The target was the flagellar protein FliJ from an unclassified Limnobacter, possibly a single domain of it. The site was a helical surface mixing polar and acidic side chains with exposed tyrosines and leucines.

Target sequence: MNTFIKDIQQIMAIRKLRVDSSRRKQKLKALEQDQAARTIESAQAHFEQTEQRLIQIELETLQRLTNGNFVKVDQLVSFTKLQQQGIKKIKNIQQSIDQSHQQYESAQLAYQESCLKVNQAEKKLLGIEEVLLQKLWK

Starting antibody Fv: VH: EVQLQQSGAELVRPGASVKLSCTASGFTITKDYIHWVKQRPEQGLEWIGRIHPSTGYTRYAPKFQDKATITADTSSNTAYLQLSSLTSEDTAVYYCTRGGNYNIKTLAYWGQGTTLTVSS VL: DIQMTQTTSSLSASLGDRVTISCRASQDIRGGLNWYQQKPDGTVKLLIYYAFNLQSGVPSRFSGSGSGTDYSLTISNLEQEDIATYFCQQSISTLLTFGGGTKLEIK

Co-folded model of the target and the binder:
């Protein structure tokens, strides 16, 4: 009886450590999820700032070109290259936005999996605690 | 009280387009994804897609990629589902739903549904 | 795509019965399964999320179980208000998918 109770107490101590470890991992996953959400916001802000800056540069360049009476072909080619560079930059930022949303979805999944592991560890601890309480009552 | 209020029933002709609305009260839609779900009579639930309202980012089921357009207006706290080139297969009840705070794929809150009938 | 299968489309039971509704996924979904109740008037609400967790305001007679590909919703002590269709949904994939539903009727 005393040896059996000591064995149960050792199992319970191990299971308490496993619950604590799984809770620490869950907290880490929650922080990673929060960071991923902030990354979405910063990627969106970067896109909006870049888009407005490119629009302003394009308008200023067009105003300089049309301030004279004639616009030369080489000036039109340079303006077209400016527009193409802007389009490429916006596409690269849009890919970054897509990646930030995918990272957020992955972080949410990892958090939910960590919650399940905490629940499993807690159930195992409760089970062995009930066995101990039954033996101590006797 | 958290609610999603959907627009009223629609009767439309084949080939037309329709725009259904879903207005949130008791929460701000900018903080969570809003989803749309289709249910045809005597059939199960089909997920159409979702929107992240503050950024406008959307994801669609492949079946609906060319049928549905999901948008949001954060100033009116409203999400929209636009359906194009309507056919009898689009006759259904349409639900808007909100994901949970830490689980965007768990549909925690549901609107009352909007019945769309496509009939000649 | 992860297909969700509810092999029982209709189920009859008596008040006070214990009812179990099954759902199977085409692949391991690691507990990412939700249960929904659709009342006859069309009202839908979340019952269980992530296989085991009772949504706020849902009676404790509802419970979830399962793992891997096989999951169940159990209603203990069936009540009249439990007349509804019950849907499972996986939350693992980018694309959400639902089971075909199980309609519960009371004798």
């Amino acid at each position: 009886m005393n040896t059996f109770i000591k064995d149960i107490q050792q199992i319970m101590a191990i299971r308490k450590l496993r619950v604590d470890s799984s809770r620490r991992k869950q907290k880490l996953k929650a922080l990673e999820q929060d960071q991923a959400a902030r990354t979405i916001e910063s990627a969106q802000a970067h896109f909006e700032q870049t888009e407005q800056r490119l629009i302003q540069i394009e308008l200023e360049t067009l105003q300089r070109l049309t301030n004279g009476n004639f616009v030369k072909v080489d000036q039109l080619v340079s303006f077209t290259k400016l527009q193409q560079q802007g389009i490429k930059k916006i596409k690269n930022i849009q890919q970054s936005i897509d990646q930030s949303h995918q990272q957020y979805e992955s972080a949410q999944l990892a958090y939910q999996e960590s919650c399940l592991k905490v629940n499993q560890a807690e159930k195992k601890l409760l089970g062995i605690e009930e066995v101990l309480l039954q033996k101590l009552w006797k | 009280e958290v609610q999603l209020q959907q627009s009223g029933a629609e009767l439309v002709r084949p080939g037309a387009s329709v725009k259904l609305s879903c207005t949130a009260s008791g929460f701000t839609i900018t903080k969570d994804y809003i989803h749309w779900v289709k249910q045809r009579p005597e059939q199960g639930l089909e997920w159409i897609g979702r929107i992240h309202p503050s950024t406008g980012y959307t994801r669609y089921a492949p079946k609906f990629q060319d049928k549905a357009t999901i948008t949001a207006d954060t100033s009116s706290n409203t999400a929209y589902l636009q359906l194009s080139s309507l056919t009898s297969e689009d006759t259904a009840v349409y639900y808007c739903t909100r994901g949970g705070n830490y689980n965007i794929k768990t549909l925690a809150y549901w609107g009352q549904g909007t019945t769309l009938t496509v009939s000649s | 795509d992860i297909q969700m299968t509810q092999t029982t489309s209709s189920l009859s039971a008596s008040l006070g019965d214990r009812v179990t509704i099954s759902c199977r996924a085409s692949q391991d979904i690691r507990g990412g399964l939700n249960w929904y109740q659709q009342k006859p008037d069309g009202t839908v609400k979340l019952l269980i999320y992530y296989a085991f967790n009772l949504q706020s305001g849902v009676p404790s007679r509802f419970s979830g179980s399962g793992s891997g590909t096989d999951y169940s919703l159990t209603i203990s002590n069936l009540e009249q208000e439990d007349i509804a269709t019950y849907f499972c949904q996986q939350s693992i994939s980018t694309l959400l998918t639902f089971g075909g539903g199980t309609k519960l009727e009371i004798k």

Residues are numbered sequentially along each chain, not by an antibody convention. All structures and changes in binding were computed, and none was checked by experiment. Each variant was made from the best design so far, called the parent.

Light-chain T94P replaced a CDR-L3 threonine that grazed target Glu105. In the presence of T94P, predicted binding appeared diminished. The complex could not be modelled reliably, but proline restricts the backbone and may have distorted the loop.

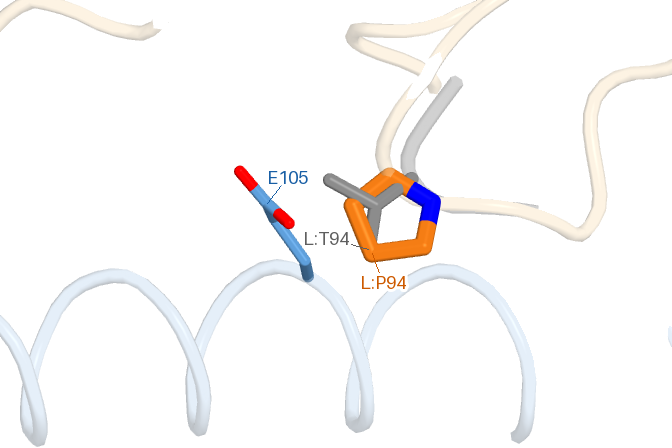
Light-chain T94P near target Glu105, with the old side chain gray, the new one orange and the target blue. In every panel, a dashed line is a polar contact in that particular model; the description keeps to bonds found in a majority of the models.

Light-chain F52N changed a CDR-L2 phenylalanine that rested against target Leu116. The F52N form was predicted to grip the target less tightly. No dependable pose emerged, and a small polar amide was probably a poor substitute for a ring covering leucine.

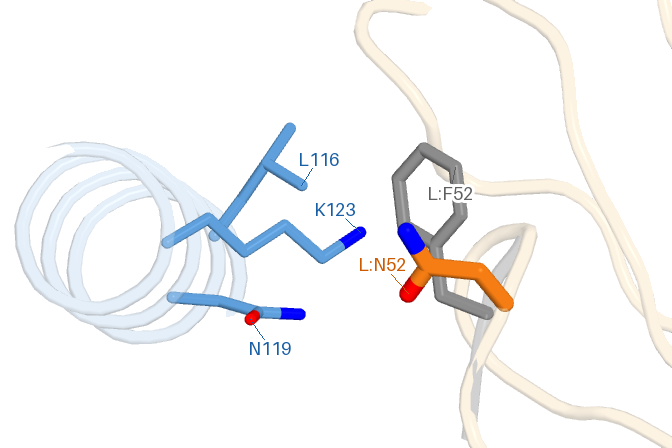
Light-chain F52N, overlaid on the parent's pose, with target Leu116, Asn119 and Lys123.

Light-chain I92V removed one carbon from a CDR-L3 residue lying against target Leu109. This variant was a weaker predicted binder than the parent. Its placement was uncertain, though valine may have been too short to reach the leucine.

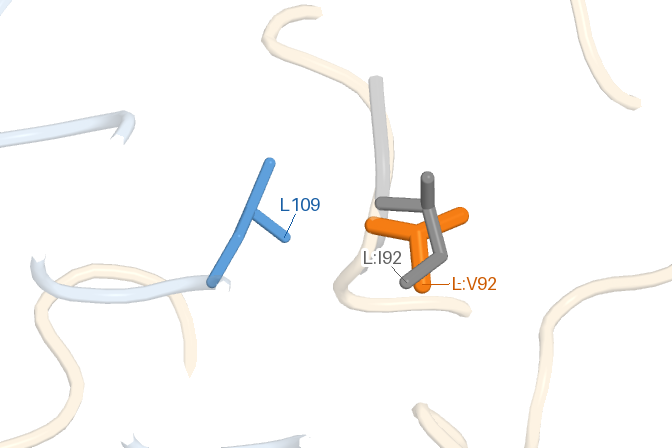
Light-chain I92V beside target Leu109.

Heavy-chain Y57R put arginine where a CDR-H2 tyrosine lay across target Asp98 and His101. Computed binding after Y57R deteriorated. The model settled on no clear arrangement, and a possible charge pair with the aspartate apparently could not make up for the ring.

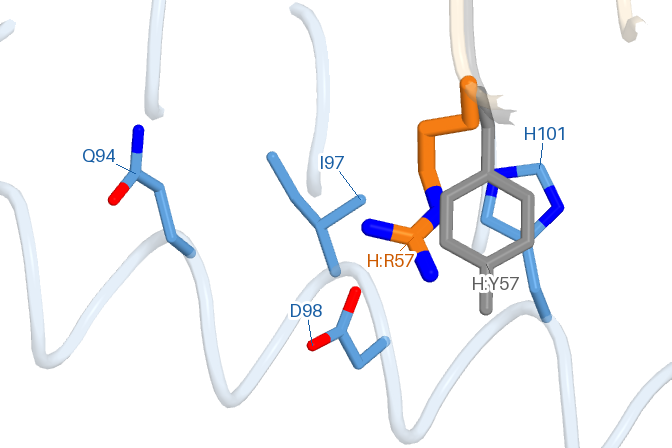
Heavy-chain Y57R, overlaid on the parent's pose, with target Ile97, Asp98 and His101.

Heavy-chain T55S+N103D altered a CDR-H2 threonine touching target Gln44 and a CDR-H3 asparagine touching target Gln112. As long as this pair was included, the binder was expected to underperform the parent. Its contacts could not be assigned. Either the lost methyl group or the added negative charge near an acidic surface could have been responsible.

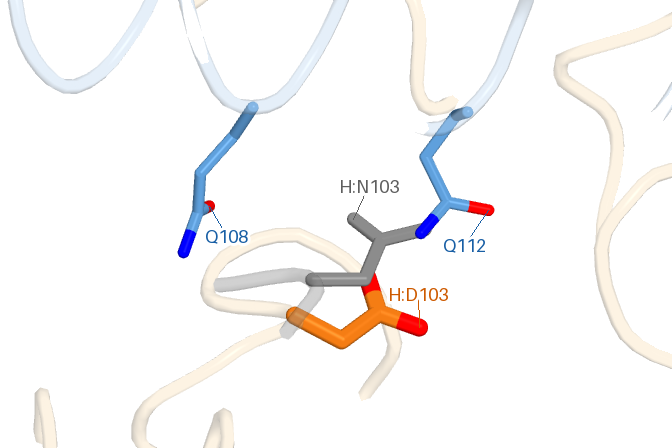
Heavy-chain N103D, overlaid on the parent's pose, with target Gln108 and Gln112.

Heavy-chain Y33L replaced a CDR-H1 tyrosine that hydrogen-bonded to target His101 and leaned on target Tyr104. With Y33L present, modelled binding appeared reduced. No trustworthy structure resulted, but leucine lacks both the hydroxyl and the flat ring that probably suited these neighbours.

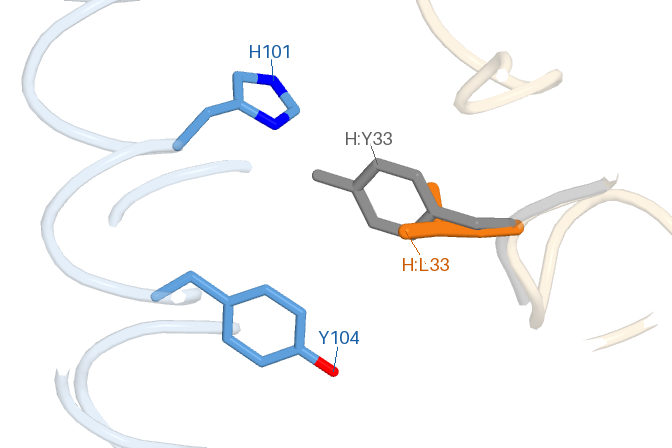
Heavy-chain Y33L, overlaid on the parent's pose, with target His101 and Tyr104.

Heavy-chain Y57I exchanged the tyrosine over target Asp98 and His101 for a branched aliphatic residue. The Y57I form was predicted to hold the target less tightly. Its binding mode was unresolved. Taken with Y57R, this suggested that neither charge nor hydrophobicity alone could replace tyrosine's ring and hydroxyl.

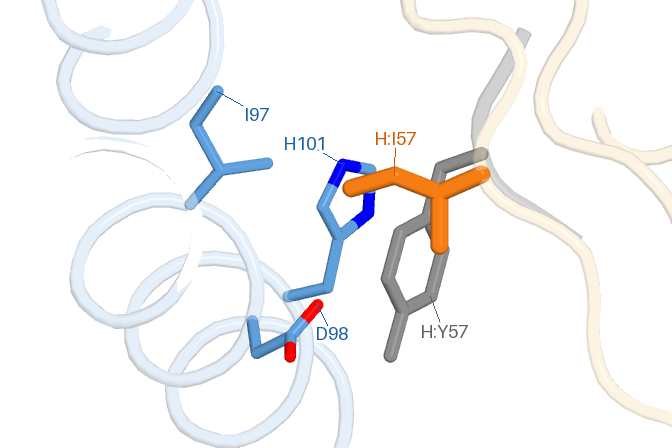
Heavy-chain Y57I, overlaid on the parent's pose, with target Ile97, Asp98 and His101.

Heavy-chain Y102I changed a CDR-H3 tyrosine that contacted target Gln33 and Tyr111 and shared a backbone hydrogen bond with target Gln112. The variant was a weaker binder than the parent in the prediction. It could not be placed with confidence, and isoleucine may have been unable to span the two helical segments.

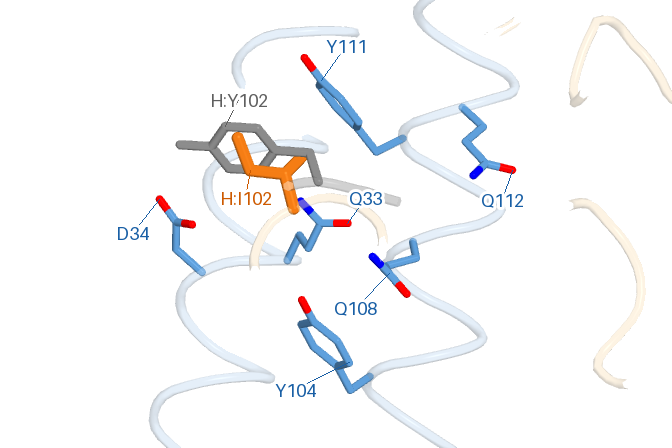
Heavy-chain Y102I among target Gln33, Asp34, Tyr111 and Gln112.

Light-chain Y50M replaced a CDR-L2 tyrosine seated on target Gln112 and Leu116. Predicted binding after Y50M worsened. The new contacts were uncertain, but flexible methionine plausibly offered a poorer packing surface than a rigid ring.

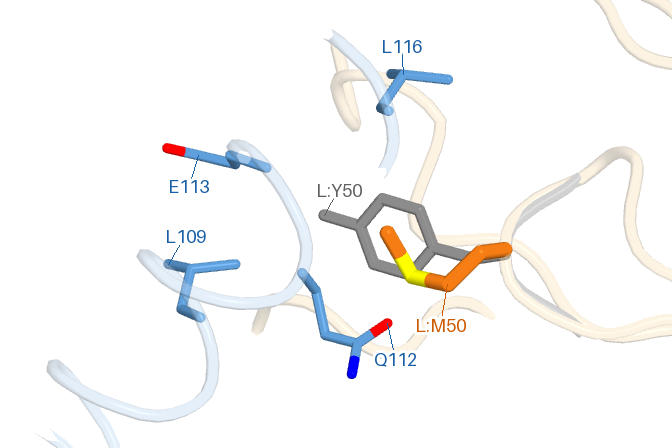
Light-chain Y50M, overlaid on the parent's pose, with target Gln112, Glu113 and Leu116.

Heavy-chain T55L+Y102S enlarged the residue beside target Gln44 and shrank the one against target Gln33 and Tyr111. With both included, the binder was expected to fall short of the parent. No convincing pose was found. Loss of the ring would fit the Y102I result, although the leucine could also have contributed.

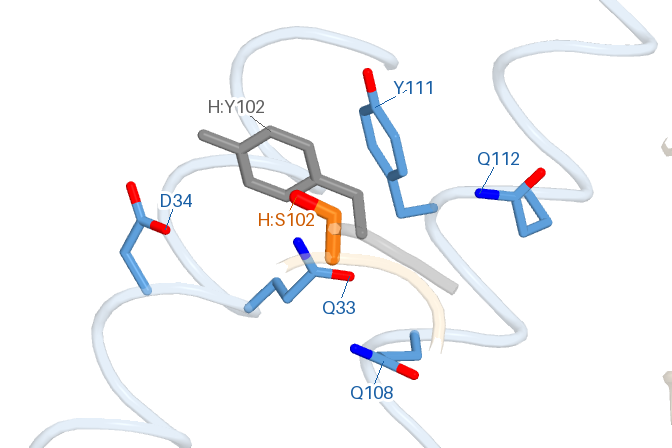
Heavy-chain Y102S, overlaid on the parent's pose, with target Gln33, Asp34 and Tyr111.

Heavy-chain R59K kept the positive charge at a CDR-H2 position that only brushed target Gln102. In the presence of R59K, predicted binding appeared enhanced, and this variant became the parent. The lysine made marginal contact with target Asp98. Proximity to that acid may have helped, but so slight a contact did not explain the gain.

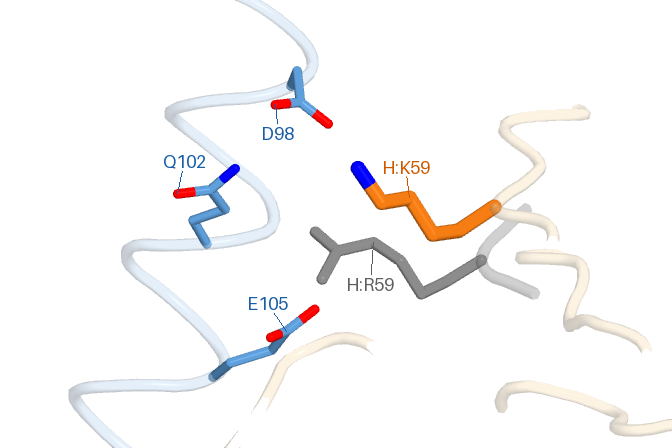
Heavy-chain R59K with target Asp98, Gln102 and Glu105.

Heavy-chain Y57L+Y102M replaced two tyrosines. In this parent, the first lay on target Asp98 and His101 and hydrogen-bonded to the aspartate, while the second met target Tyr111. This form was predicted to grip the target far less tightly. It had no reliable pose. The result agreed with earlier losses at both positions, though each mutation's share was unknown.

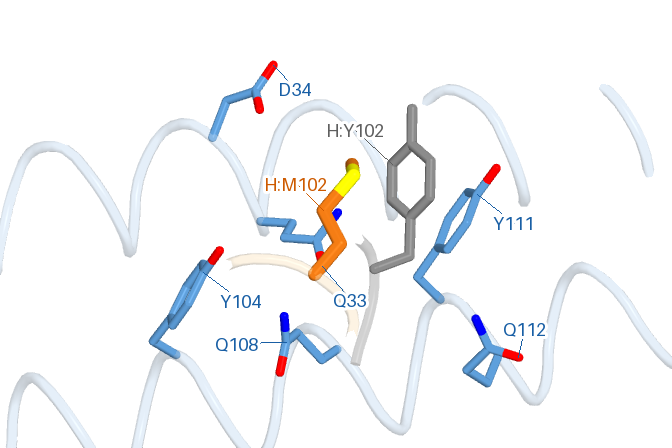
Heavy-chain Y102M, overlaid on the parent's pose, with target Gln33, Asp34 and Tyr111.

Light-chain G32A added a methyl group to a CDR-L1 glycine that had no consistent target contact. The G32A variant was a stronger predicted binder than the parent and was carried forward, retaining heavy-chain R59K. The alanine just reached target Leu109, and may have filled a small gap or steadied the loop.

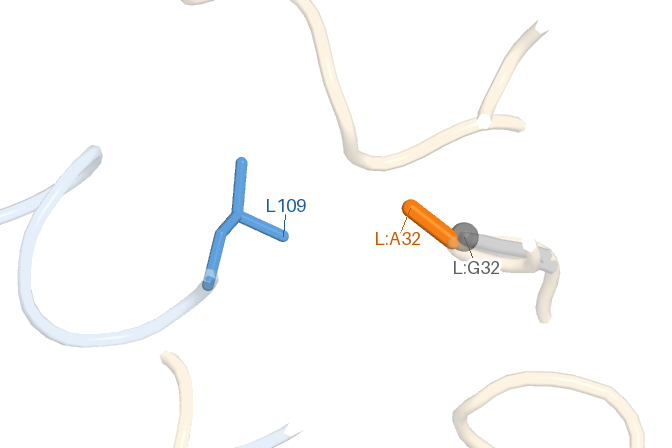
Light-chain G32A beside target Leu109.

Heavy-chain H52S+I104K changed a CDR-H2 histidine resting on target His101 and a CDR-H3 isoleucine that touched target Glu105 and shared a backbone hydrogen bond with target Gln108. Computed binding after these mutations deteriorated sharply. The complex was poorly defined. Lost packing at either position may have outweighed any attraction between the lysine and the glutamate.

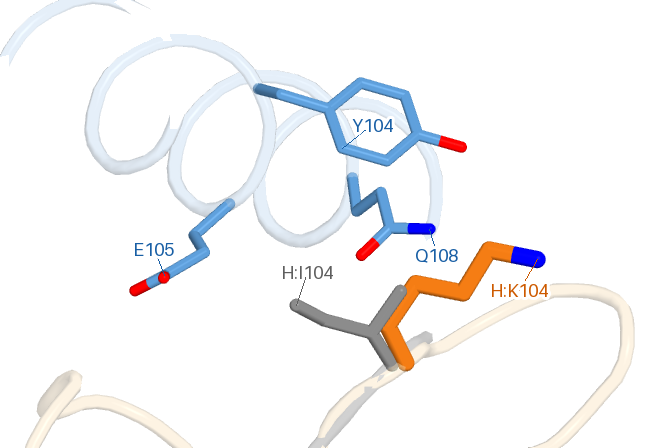
Heavy-chain I104K, overlaid on the parent's pose, with target Tyr104, Glu105 and Gln108.

Light-chain I92F put a ring in place of the isoleucine against target Leu109. As long as I92F was included, the binder was expected to track the parent closely, and the mutation was not kept. Phenylalanine only skimmed the leucine. Given the loss with valine, the position seemed to need sufficient hydrophobic bulk more than one exact shape.

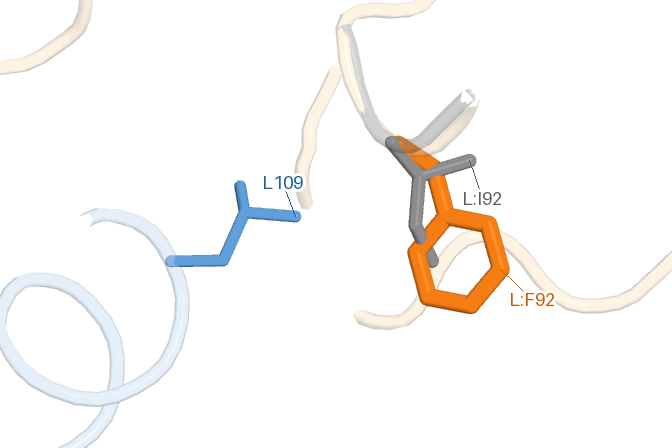
Light-chain I92F beside target Leu109.

Heavy-chain S54K+K105L replaced a CDR-H2 serine with no lasting target contact and a CDR-H3 lysine that lay against target Glu105 in a salt bridge. This form was predicted to grip the target far more tightly and became the parent. Heavy-chain Lys54 ran along target Gln44 and formed a salt bridge with target Glu48, while heavy-chain Leu105 settled against target Gln108.

The pose also shifted. Heavy-chain Asp32 gained packing and a hydrogen bond with target Tyr104, and heavy-chain Tyr33 gained a hydrogen bond to target Glu105. Target Asp98 lost its hydrogen bond from heavy-chain Tyr57 and a salt bridge that heavy-chain Lys59 had formed by then, and heavy-chain Ile104 no longer rested on target Glu105. The new charge pair and the reseating probably outweighed these losses, but neither mutation was tested alone.

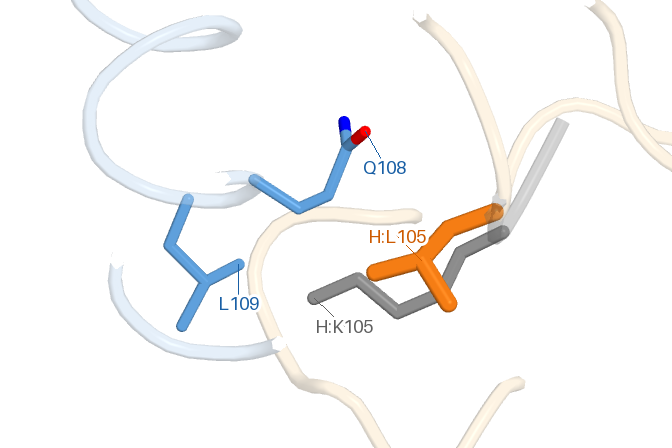
Heavy-chain K105L, with the earlier binder overlaid on the variant's pose, beside target Gln108 and Leu109.

The best design combined heavy-chain S54K+R59K+K105L with light-chain G32A. It was predicted to bind far better than the starting antibody, and its interface was modelled with confidence.

Final sequence: VH: EVQLQQSGAELVRPGASVKLSCTASGFTITKDYIHWVKQRPEQGLEWIGRIHPKTGYTKYAPKFQDKATITADTSSNTAYLQLSSLTSEDTAVYYCTRGGNYNILTLAYWGQGTTLTVSS VL: DIQMTQTTSSLSASLGDRVTISCRASQDIRGALNWYQQKPDGTVKLLIYYAFNLQSGVPSRFSGSGSGTDYSLTISNLEQEDIATYFCQQSISTLLTFGGGTKLEIK

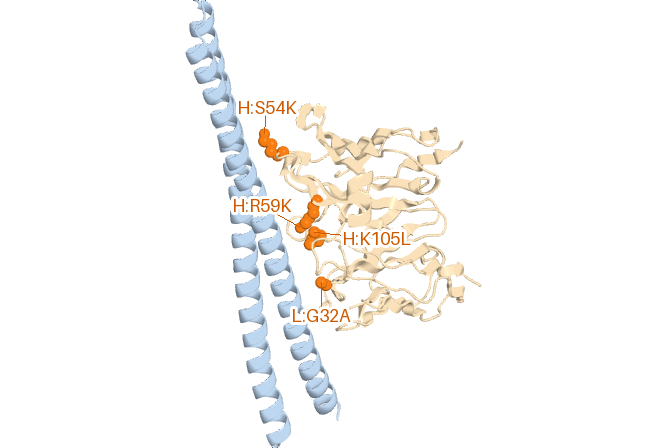
The final complex, with the target pale blue, the binder pale orange and the side chains that differ from the start as orange spheres.

Overall, the predictions favored aromatic side chains spread along the target's helices. In the final model, heavy-chain Tyr33 and Tyr57 covered target Asp98, His101, Tyr104 and Glu105 between them, and heavy-chain Tyr102 bridged from target Ala30, Gln33 and Asp34 to target Tyr111. Light-chain Tyr50 and Phe52 covered the stretch from target Gln112 to Asn119.

Around those rings, the predictions favored positive charges facing the target's acids: heavy-chain Lys54 at target Glu48, heavy-chain Arg50 and Lys59 at target Glu105, and light-chain Arg30 at target Glu113, although those two arginines were never varied. Nonpolar heavy-chain Ile104 and Leu105 appeared to suit the surface at target Gln108. On the light chain, alanine was preferred to glycine at 32, and isoleucine or phenylalanine to valine at 92.

The predictions argued against replacing any of those five rings with a non-aromatic residue, and against proline at light-chain Thr94, which ended up against target Leu109. Heavy-chain T55S+N103D and H52S+I104K were also disfavored, though only as pairs. The predicted gains came from leaving the aromatic contacts in place and adjusting charge and packing around them.